# Designing a minibinder for a Streptomyces EVE domain-containing protein

Our target is an EVE domain-containing protein from Streptomyces, or possibly one domain of it.

Here is its sequence: MADWIYILNPDRDTLDGEPLDKEEMHRLAEEEPELELWLSRRYTMKPGDRLWFFITRPEAAVAAVAEVDKEPWEEPGAPYLVAATLLPEATKALYRDPVGRDELGLGQVRSVQKVKPHALPALLARAGL

And here is our starting binder: RRKRIVDSEAFLTPENIKAVLKKGEFGPELARAVEQGDERLISFLITLFYNEERGVISKDEAREIYERFMRRR

Folding the sequences together gives this model.
């Protein structure tokens, strides 16, 4: 099982036209906790891995977390997709107390990267995992 | 279990634009978005097309999502 930082930019990443900011992820955790998100940023993710969503605006912090439902697959006409479902209680906890860039040790931002070993305890504690 | 493709710039490809122009319910709207260089609208329309084509949403749902998005712009 691996832990990934997954970058969401609310200006570009939307669900049915709704910017995926901290408020929308909180709404999803409360109202659609079983919704399977099909995401276009992938790597060597496996089922059971966790995606820690770093939301770039306004706070630039991790404020949601999901579990990978199935590894990336190819579809005609679409980029490679990975499926993940929010961890609702963990996401609500992160909504209340997001984990910022400094705590994560994030320097240069990439779309997907592994959580650094020293940052993982803070994420787990803040998410109640 | 409900599913949804999350829109992103990864869908902004010539192949996807061509597919939506040929087959998509929102082809005319996409053509105008391309003329205007409106990348957010382009990727949104491409993603809406694929959610519908995959059966993740119905035609009625697609129209409703489109109208809500355009009302907010």
């Amino acid at each position: 099982m691996a832990d990934w930082i997954y970058i969401l930019n609310p200006d570009r990443d939307t669900l049915d036209g709704e910017p995926l900011d901290k408020e929308e992820m909180h709404r999803l955790a409360e109202e659609e906790p079983e919704l399977e998100l099909w995401l276009s940023r992938r790597y060597t993710m496996k089922p059971g891995d966790r995606l820690w969503f770093f939301i770039t605006r306004p706070e630039a912090a991790v404020a949601a977390v999901a579990e990978v439902d199935k590894e990336p697959w190819e579809e005609p006409g679409a980029p490679y997709l990975v499926a993940a479902t929010l961890l609702p209680e963990a996401t609500k906890a992160l909504y209340r107390d997001p984990v910022g860039r400094d705590e994560l040790g994030l320097g240069q931002v990439r779309s997907v990267q592994k959580v650094k070993p020293h940052a993982l305890p803070a994420l787990l504690a803040r998410a109640g995992l | 279990r409900r599913k949804r493709i999350v829109d992103s710039e990864a869908f902004l490809t010539p192949e996807n634009i061509k597919a939506v122009l040929k087959k998509g319910e929102f082809g005319p709207e996409l053509a105008r978005a391309v003329e205007q260089g409106d990348e957010r609208l382009i990727s949104f329309l491409i993603t809406l097309f694929y959610n519908e084509e995959r059966g993740v949403i119905s035609k009625d749902e697609a129209r409703e999502i489109y109208e809500r998005f355009m009302r907010r712009r």

Every structure and outcome you will meet is a model's prediction, and none comes from an experiment.

## 1. I to Y at position 5

We begin in the binder's strand, where I5 lies against the target's W38, and change I to Y at position 5. By the model, this mutant is less likely to bind than the starting design, which remains our best so far, the incumbent.

The tyrosine keeps W38, reaches the target's L81 and hydrogen-bonds to its E75, while binder R1 loses a salt bridge to target E36. Perhaps making room for the ring disturbs the strand.

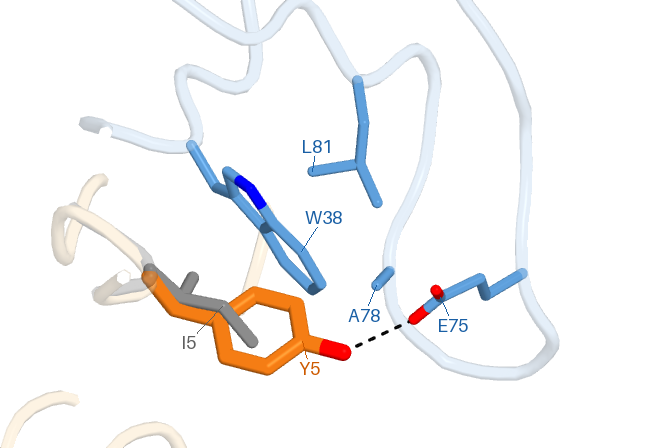
Here is I to Y at position 5, with the old side chain gray, the new one orange, and target W38, E75, A78 and L81 blue. Only one of the repeated predictions is pictured each time, with dashes for its possible hydrogen bonds; the text counts only contacts that most of the models share.

## 2. I to L at position 5, Y to F at position 50

Next we pair I to L at position 5, beside target W38, with Y to F at position 50, in helix 3, where the tyrosine touches target G77 and hydrogen-bonds to its backbone. The model finds this mutant far less likely to bind.

The leucine adds target L81, but the phenylalanine, lacking a hydroxyl, has no lasting contact. Binder E39 also loses its salt bridge to target R12. Either edit could be responsible.

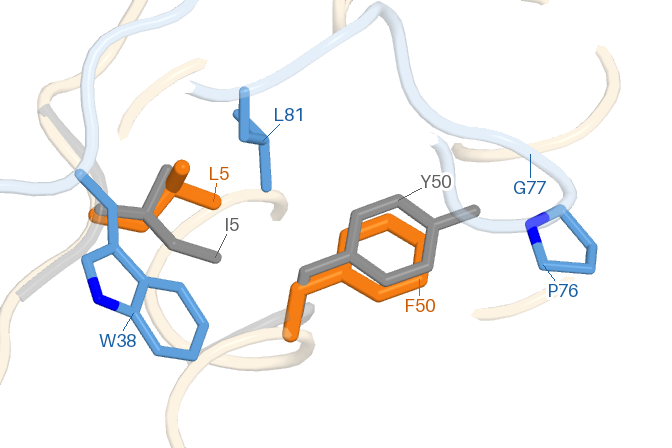
We see I to L at position 5 and Y to F at position 50, with target W38, P76, G77 and L81.

## 3. V to F at position 6, D to I at position 7

Just past the strand, binder V6 nestles among target L20, L37 and L39, and binder D7 hydrogen-bonds to target T14. We change V to F at position 6 and D to I at position 7. Binding becomes far less likely, by the model.

It cannot place this binder reliably, so we have no new contacts to read. The ring may crowd the leucines, though we cannot separate the edits.

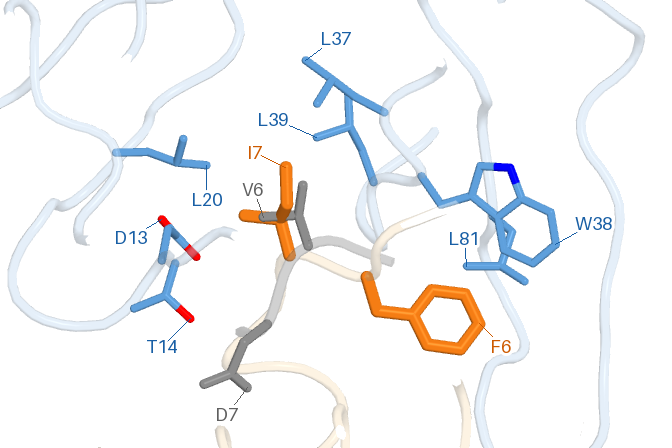
These are V to F at position 6 and D to I at position 7, near target T14, L20, L37 and L39.

## 4. D to M at position 7

What about D to M at position 7, alone? The aspartate holds target T14 through both backbone and side chain. This mutant is predicted to be less likely to bind.

Methionine keeps only the backbone bond, and binder R1 loses its salt bridges to target E36 and D69. The cost may lie there, or in a long, oily side chain left without a partner.

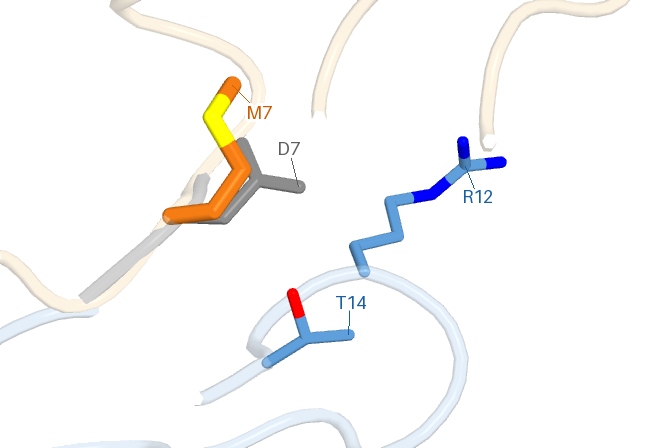
D to M at position 7 appears beside target R12 and T14.

## 5. V to I at position 6, A to L at position 19

Now take V to I at position 6, among the target's leucines, with A to L at position 19, a helix 1 site with no regular target contact. The model rates this mutant more likely to bind, so it becomes the incumbent and both edits carry forward.

Isoleucine keeps the valine's contacts and adds target L15, although binder D7 loses its side-chain bond to target T14. Binder L19 stays off the interface. Better filling of the leucine cluster is plausible, but we cannot exclude an effect of position 19 on the fold.

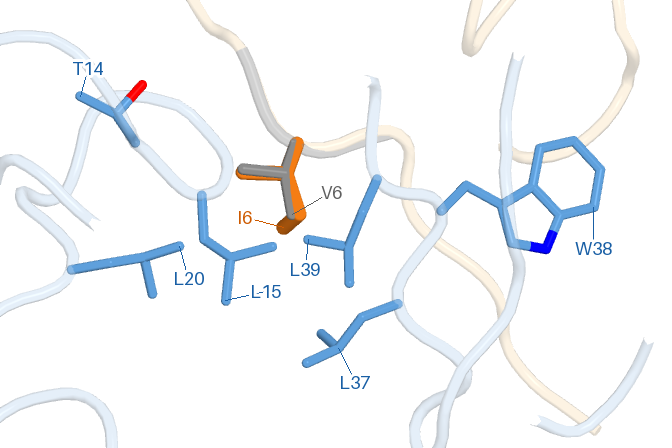
V to I at position 6 sits among target L15, L20, L37 and L39.

## 6. I to Y at position 5

On this new background, we repeat I to Y at position 5, where isoleucine still meets target W38. The result is less likely to bind than the incumbent, says the model.

Tyrosine again reaches target L81 and E75, but binder V56 leaves target W38, and binder R4 leaves target L35. The ring seems to gain contacts at its neighbours' expense.

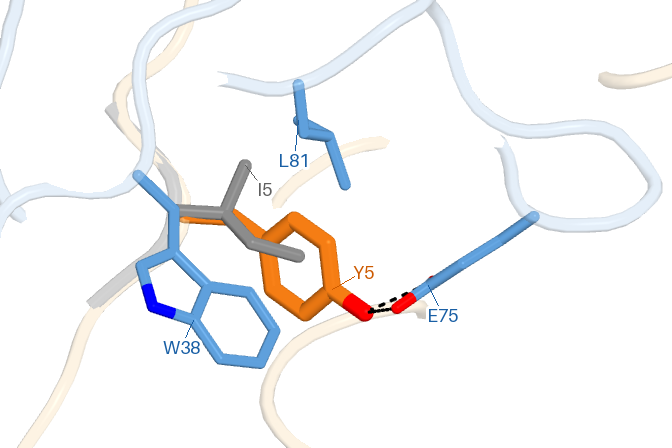
I to Y at position 5 is drawn with target W38, E75 and L81.

## 7. K to R at position 3, I to Y at position 5

In the strand, binder K3 lies along target E36 and W38, sharing that tryptophan with binder I5. We combine K to R at position 3 with I to Y at position 5. The predicted likelihood of binding drops sharply.

Arginine touches W38 but misses E36, tyrosine makes its familiar contacts, and binder V56 again loses W38. The drop exceeds that for tyrosine alone, suggesting that arginine carries its own cost.

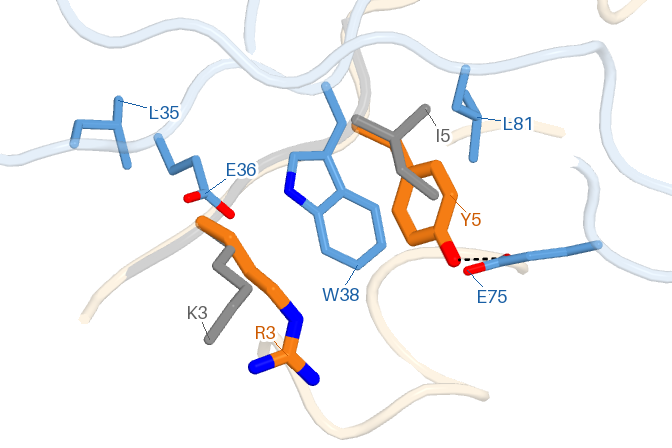
Here are K to R at position 3 and I to Y at position 5, with target E36, W38, E75 and L81.

## 8. R to F at position 54, I to K at position 65

Let's move to the helices. Binder R54, in helix 3, forms a salt bridge with target E75, and binder I65, in helix 4, rests against target D16. We change R to F at position 54 and I to K at position 65. For the model, this mutant is much less likely to bind.

Phenylalanine touches target W38, E75 and A78, and lysine gains a salt bridge to D16. These gains may not repay the lost charge pairing with E75, or lysine may unsettle its own helix.

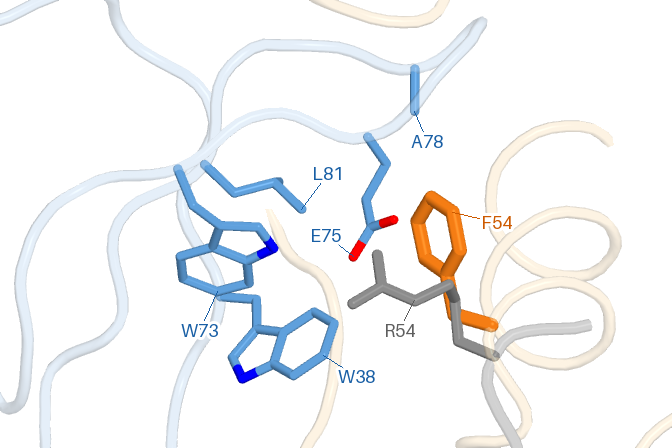
R to F at position 54 appears with target W38, E75 and A78.

## 9. D to A at position 7, R to L at position 40

Here we make D to A at position 7, against target T14, and R to L at position 40, where helix 3 grazes target D11 and P19. By the model, binding is about as likely as before, and we keep the incumbent.

Alanine preserves the backbone bond to T14, and leucine only brushes target D11, R12 and T14. Neither original side chain seems essential, unless the edits offset each other.

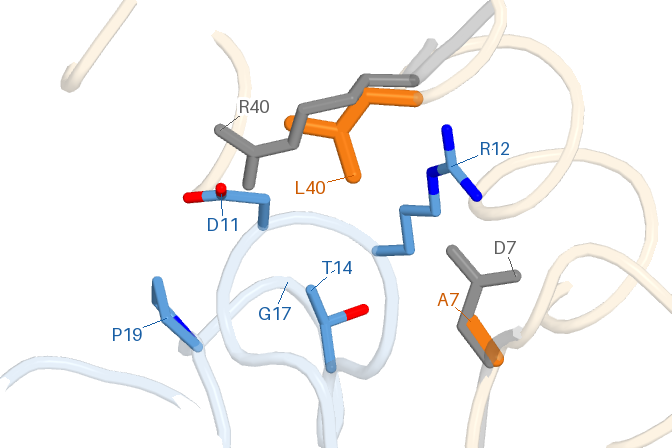
We see D to A at position 7 and R to L at position 40, with target D11, R12, T14 and P19.

## 10. K to R at position 3

Now consider K to R at position 3 by itself, replacing the lysine that runs along target E36 and W38. The model judges this mutant far less likely to bind.

Arginine keeps the charge and those same neighbours, and binder R4 even gains contact with target D16. The contacts do not explain this result.

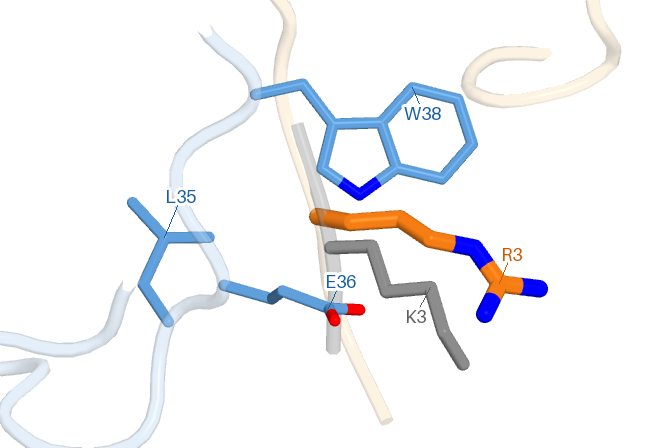
K to R at position 3 lies beside target L35, E36 and W38.

## 11. N to T at position 16, F to H at position 69

Binder N16, in helix 1, skims target G77 and P79, while binder F69, in helix 4, covers target G17. We change N to T at position 16 and F to H at position 69. Together they leave the design far less likely to bind, in the model's view.

Threonine still skims G77, and histidine still meets G17. An exposed glycine may prefer the less polar ring, but the contacts change little and neither edit is tested alone.

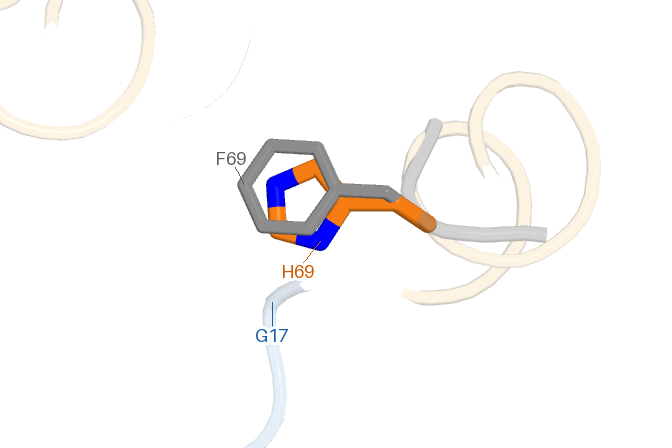
This is F to H at position 69, next to target G17.

## 12. I to L at position 5

Back at the strand, we make only I to L at position 5, against target W38. The modelled chance of binding falls steeply.

Leucine keeps W38 and adds target L81, while binder R1 no longer leans on target T85. Like tyrosine, it touches more and fares worse. Isoleucine branches close to the backbone, a shape that favors strands, and that may matter more than reach.

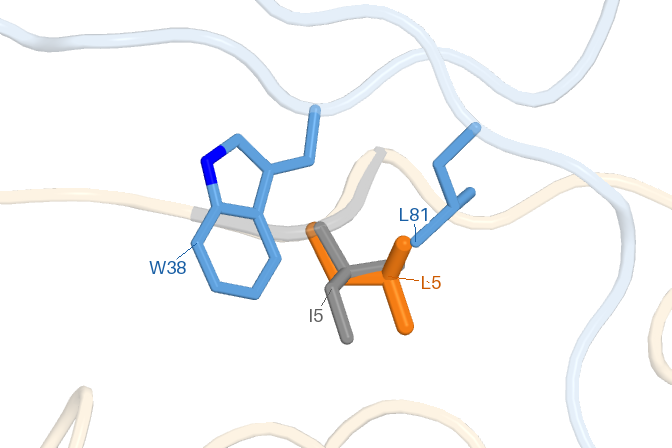
I to L at position 5 is shown with target W38 and L81.

## 13. R to Y at position 54, I to N at position 65

We return to the arginine paired with target E75 and the isoleucine touching target D16, making R to Y at position 54 and I to N at position 65. This mutant comes out far less likely to bind, by the model.

No dependable arrangement emerges, so we cannot inspect contacts. Both mutants at these sites remove the charge at 54 and make 65 polar, and either change could matter.

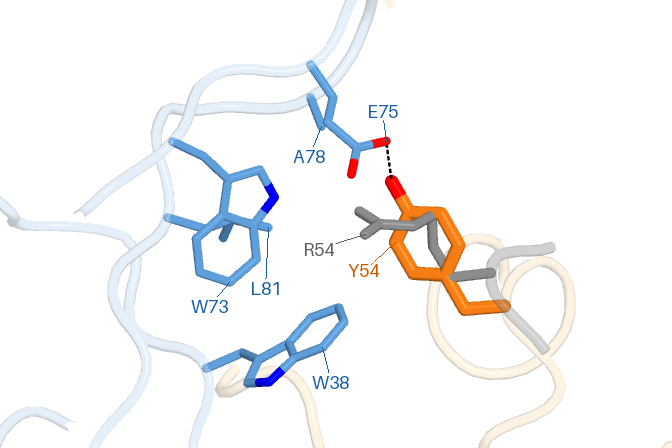
Here is R to Y at position 54, near target W38, W73 and E75.

## 14. V to L at position 56

From the loop after helix 3, binder V56 touches target W38. We change V to L at position 56. The model considers this mutant more likely to bind, and it takes over as the incumbent.

Leucine still meets W38. Elsewhere, binder R1 settles against target E34, and binder R4 trades contact with target L35 for closer contact with D16. This edit stands alone, so it earns the credit, perhaps because a longer hydrophobic side chain fits the tryptophan more snugly.

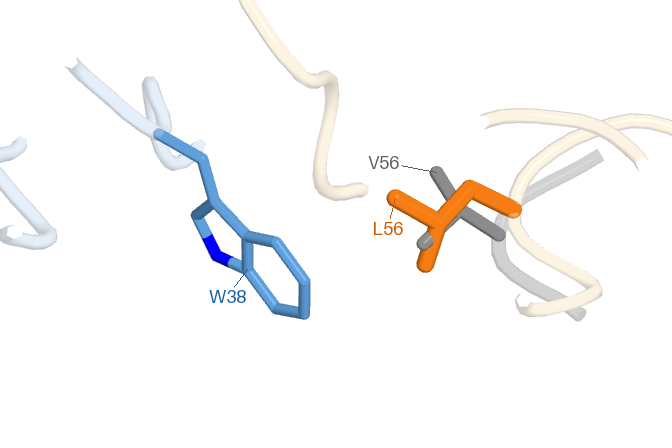
V to L at position 56 appears against target W38.

## 15. E to D at position 39, L to A at position 56

Binder E39, in helix 3, forms a salt bridge with target R12, and our new L56 lies on target W38. We try E to D at position 39 with L to A at position 56. The prediction is that binding becomes less likely.

Neither new residue keeps a stable hold on the target. Both are probably too short to reach their partners, though we cannot divide the loss between them.

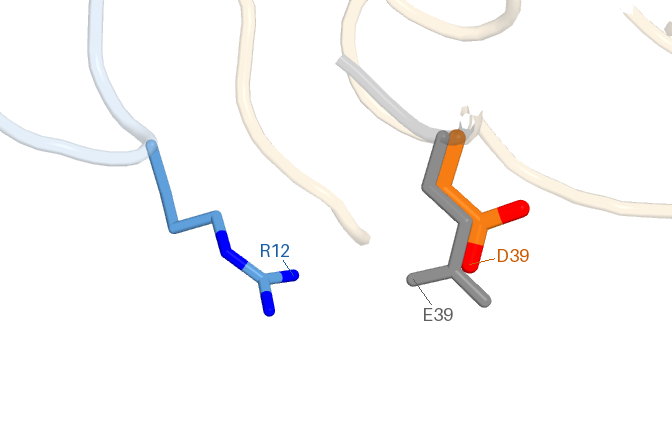
E to D at position 39 is drawn with target R12.

## 16. I to Y at position 6, D to N at position 7

Binder I6 sits among target L15, L20, L37 and L39, with binder D7 against target T14. We change I to Y at position 6 and D to N at position 7. By the model, this mutant is much less likely to bind.

The new tyrosine loses L15 and L37, extends to target L8, D13 and S40, and hydrogen-bonds to the target's own Y6. Asparagine hydrogen-bonds to T14. The leucine cluster may suit an aromatic ring poorly, although both rings we have tried come with an edit at position 7.

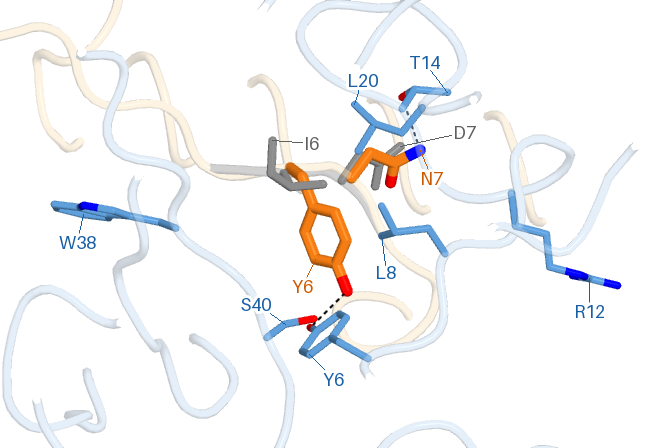
These are I to Y at position 6 and D to N at position 7, with target Y6, L8, T14, L20 and S40.

## What this target wants

Our best design is mutant 14, which carries V to I at position 6, A to L at position 19 and V to L at position 56. The model is confident of its interface and finds it far more likely to bind than the start.

Here is its sequence: RRKRIIDSEAFLTPENIKLVLKKGEFGPELARAVEQGDERLISFLITLFYNEERGLISKDEAREIYERFMRRR

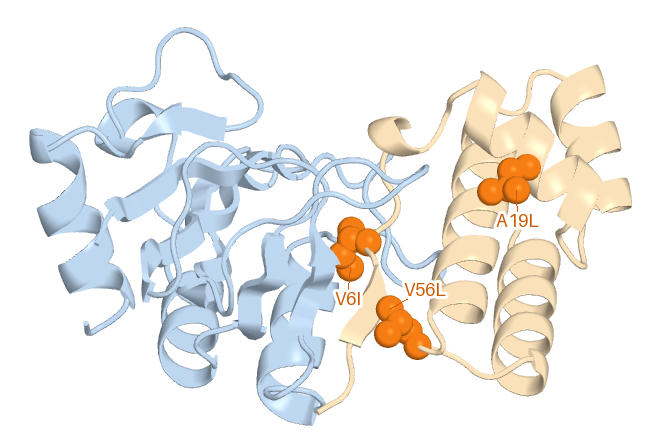
In the whole final complex, the target is pale blue, the binder pale orange, and the side chains that differ from the start are orange spheres.

So what do the predictions favor? First, keep the binder's opening segment paired, backbone to backbone, with the target's strand at E36 and W38. Then surround W38 with lysine at binder position 3, isoleucine at 5 and leucine at 56. At position 6, they favor a branched aliphatic residue for the target's leucine cluster, with isoleucine doing best in the company of leucine at 19.

Around that core, the favored design keeps long, complementary charged side chains, including binder E39 for target R12 and binder R54 for target E75. It also keeps binder Y50 and F69 over target G77 and G17, and binder I65 beside target D16. Our evidence for these comes only from paired edits. Position 7 seems to work mainly through its backbone, with aspartate or alanine acceptable.

The predictions argue against arginine at 3, leucine or tyrosine at 5 and methionine at 7, and less certainly against aromatic rings at 6 or shortened side chains at 39 and 56. Above all, they favor a close fit along the strand, where a side chain can touch more of the target and still make binding less likely.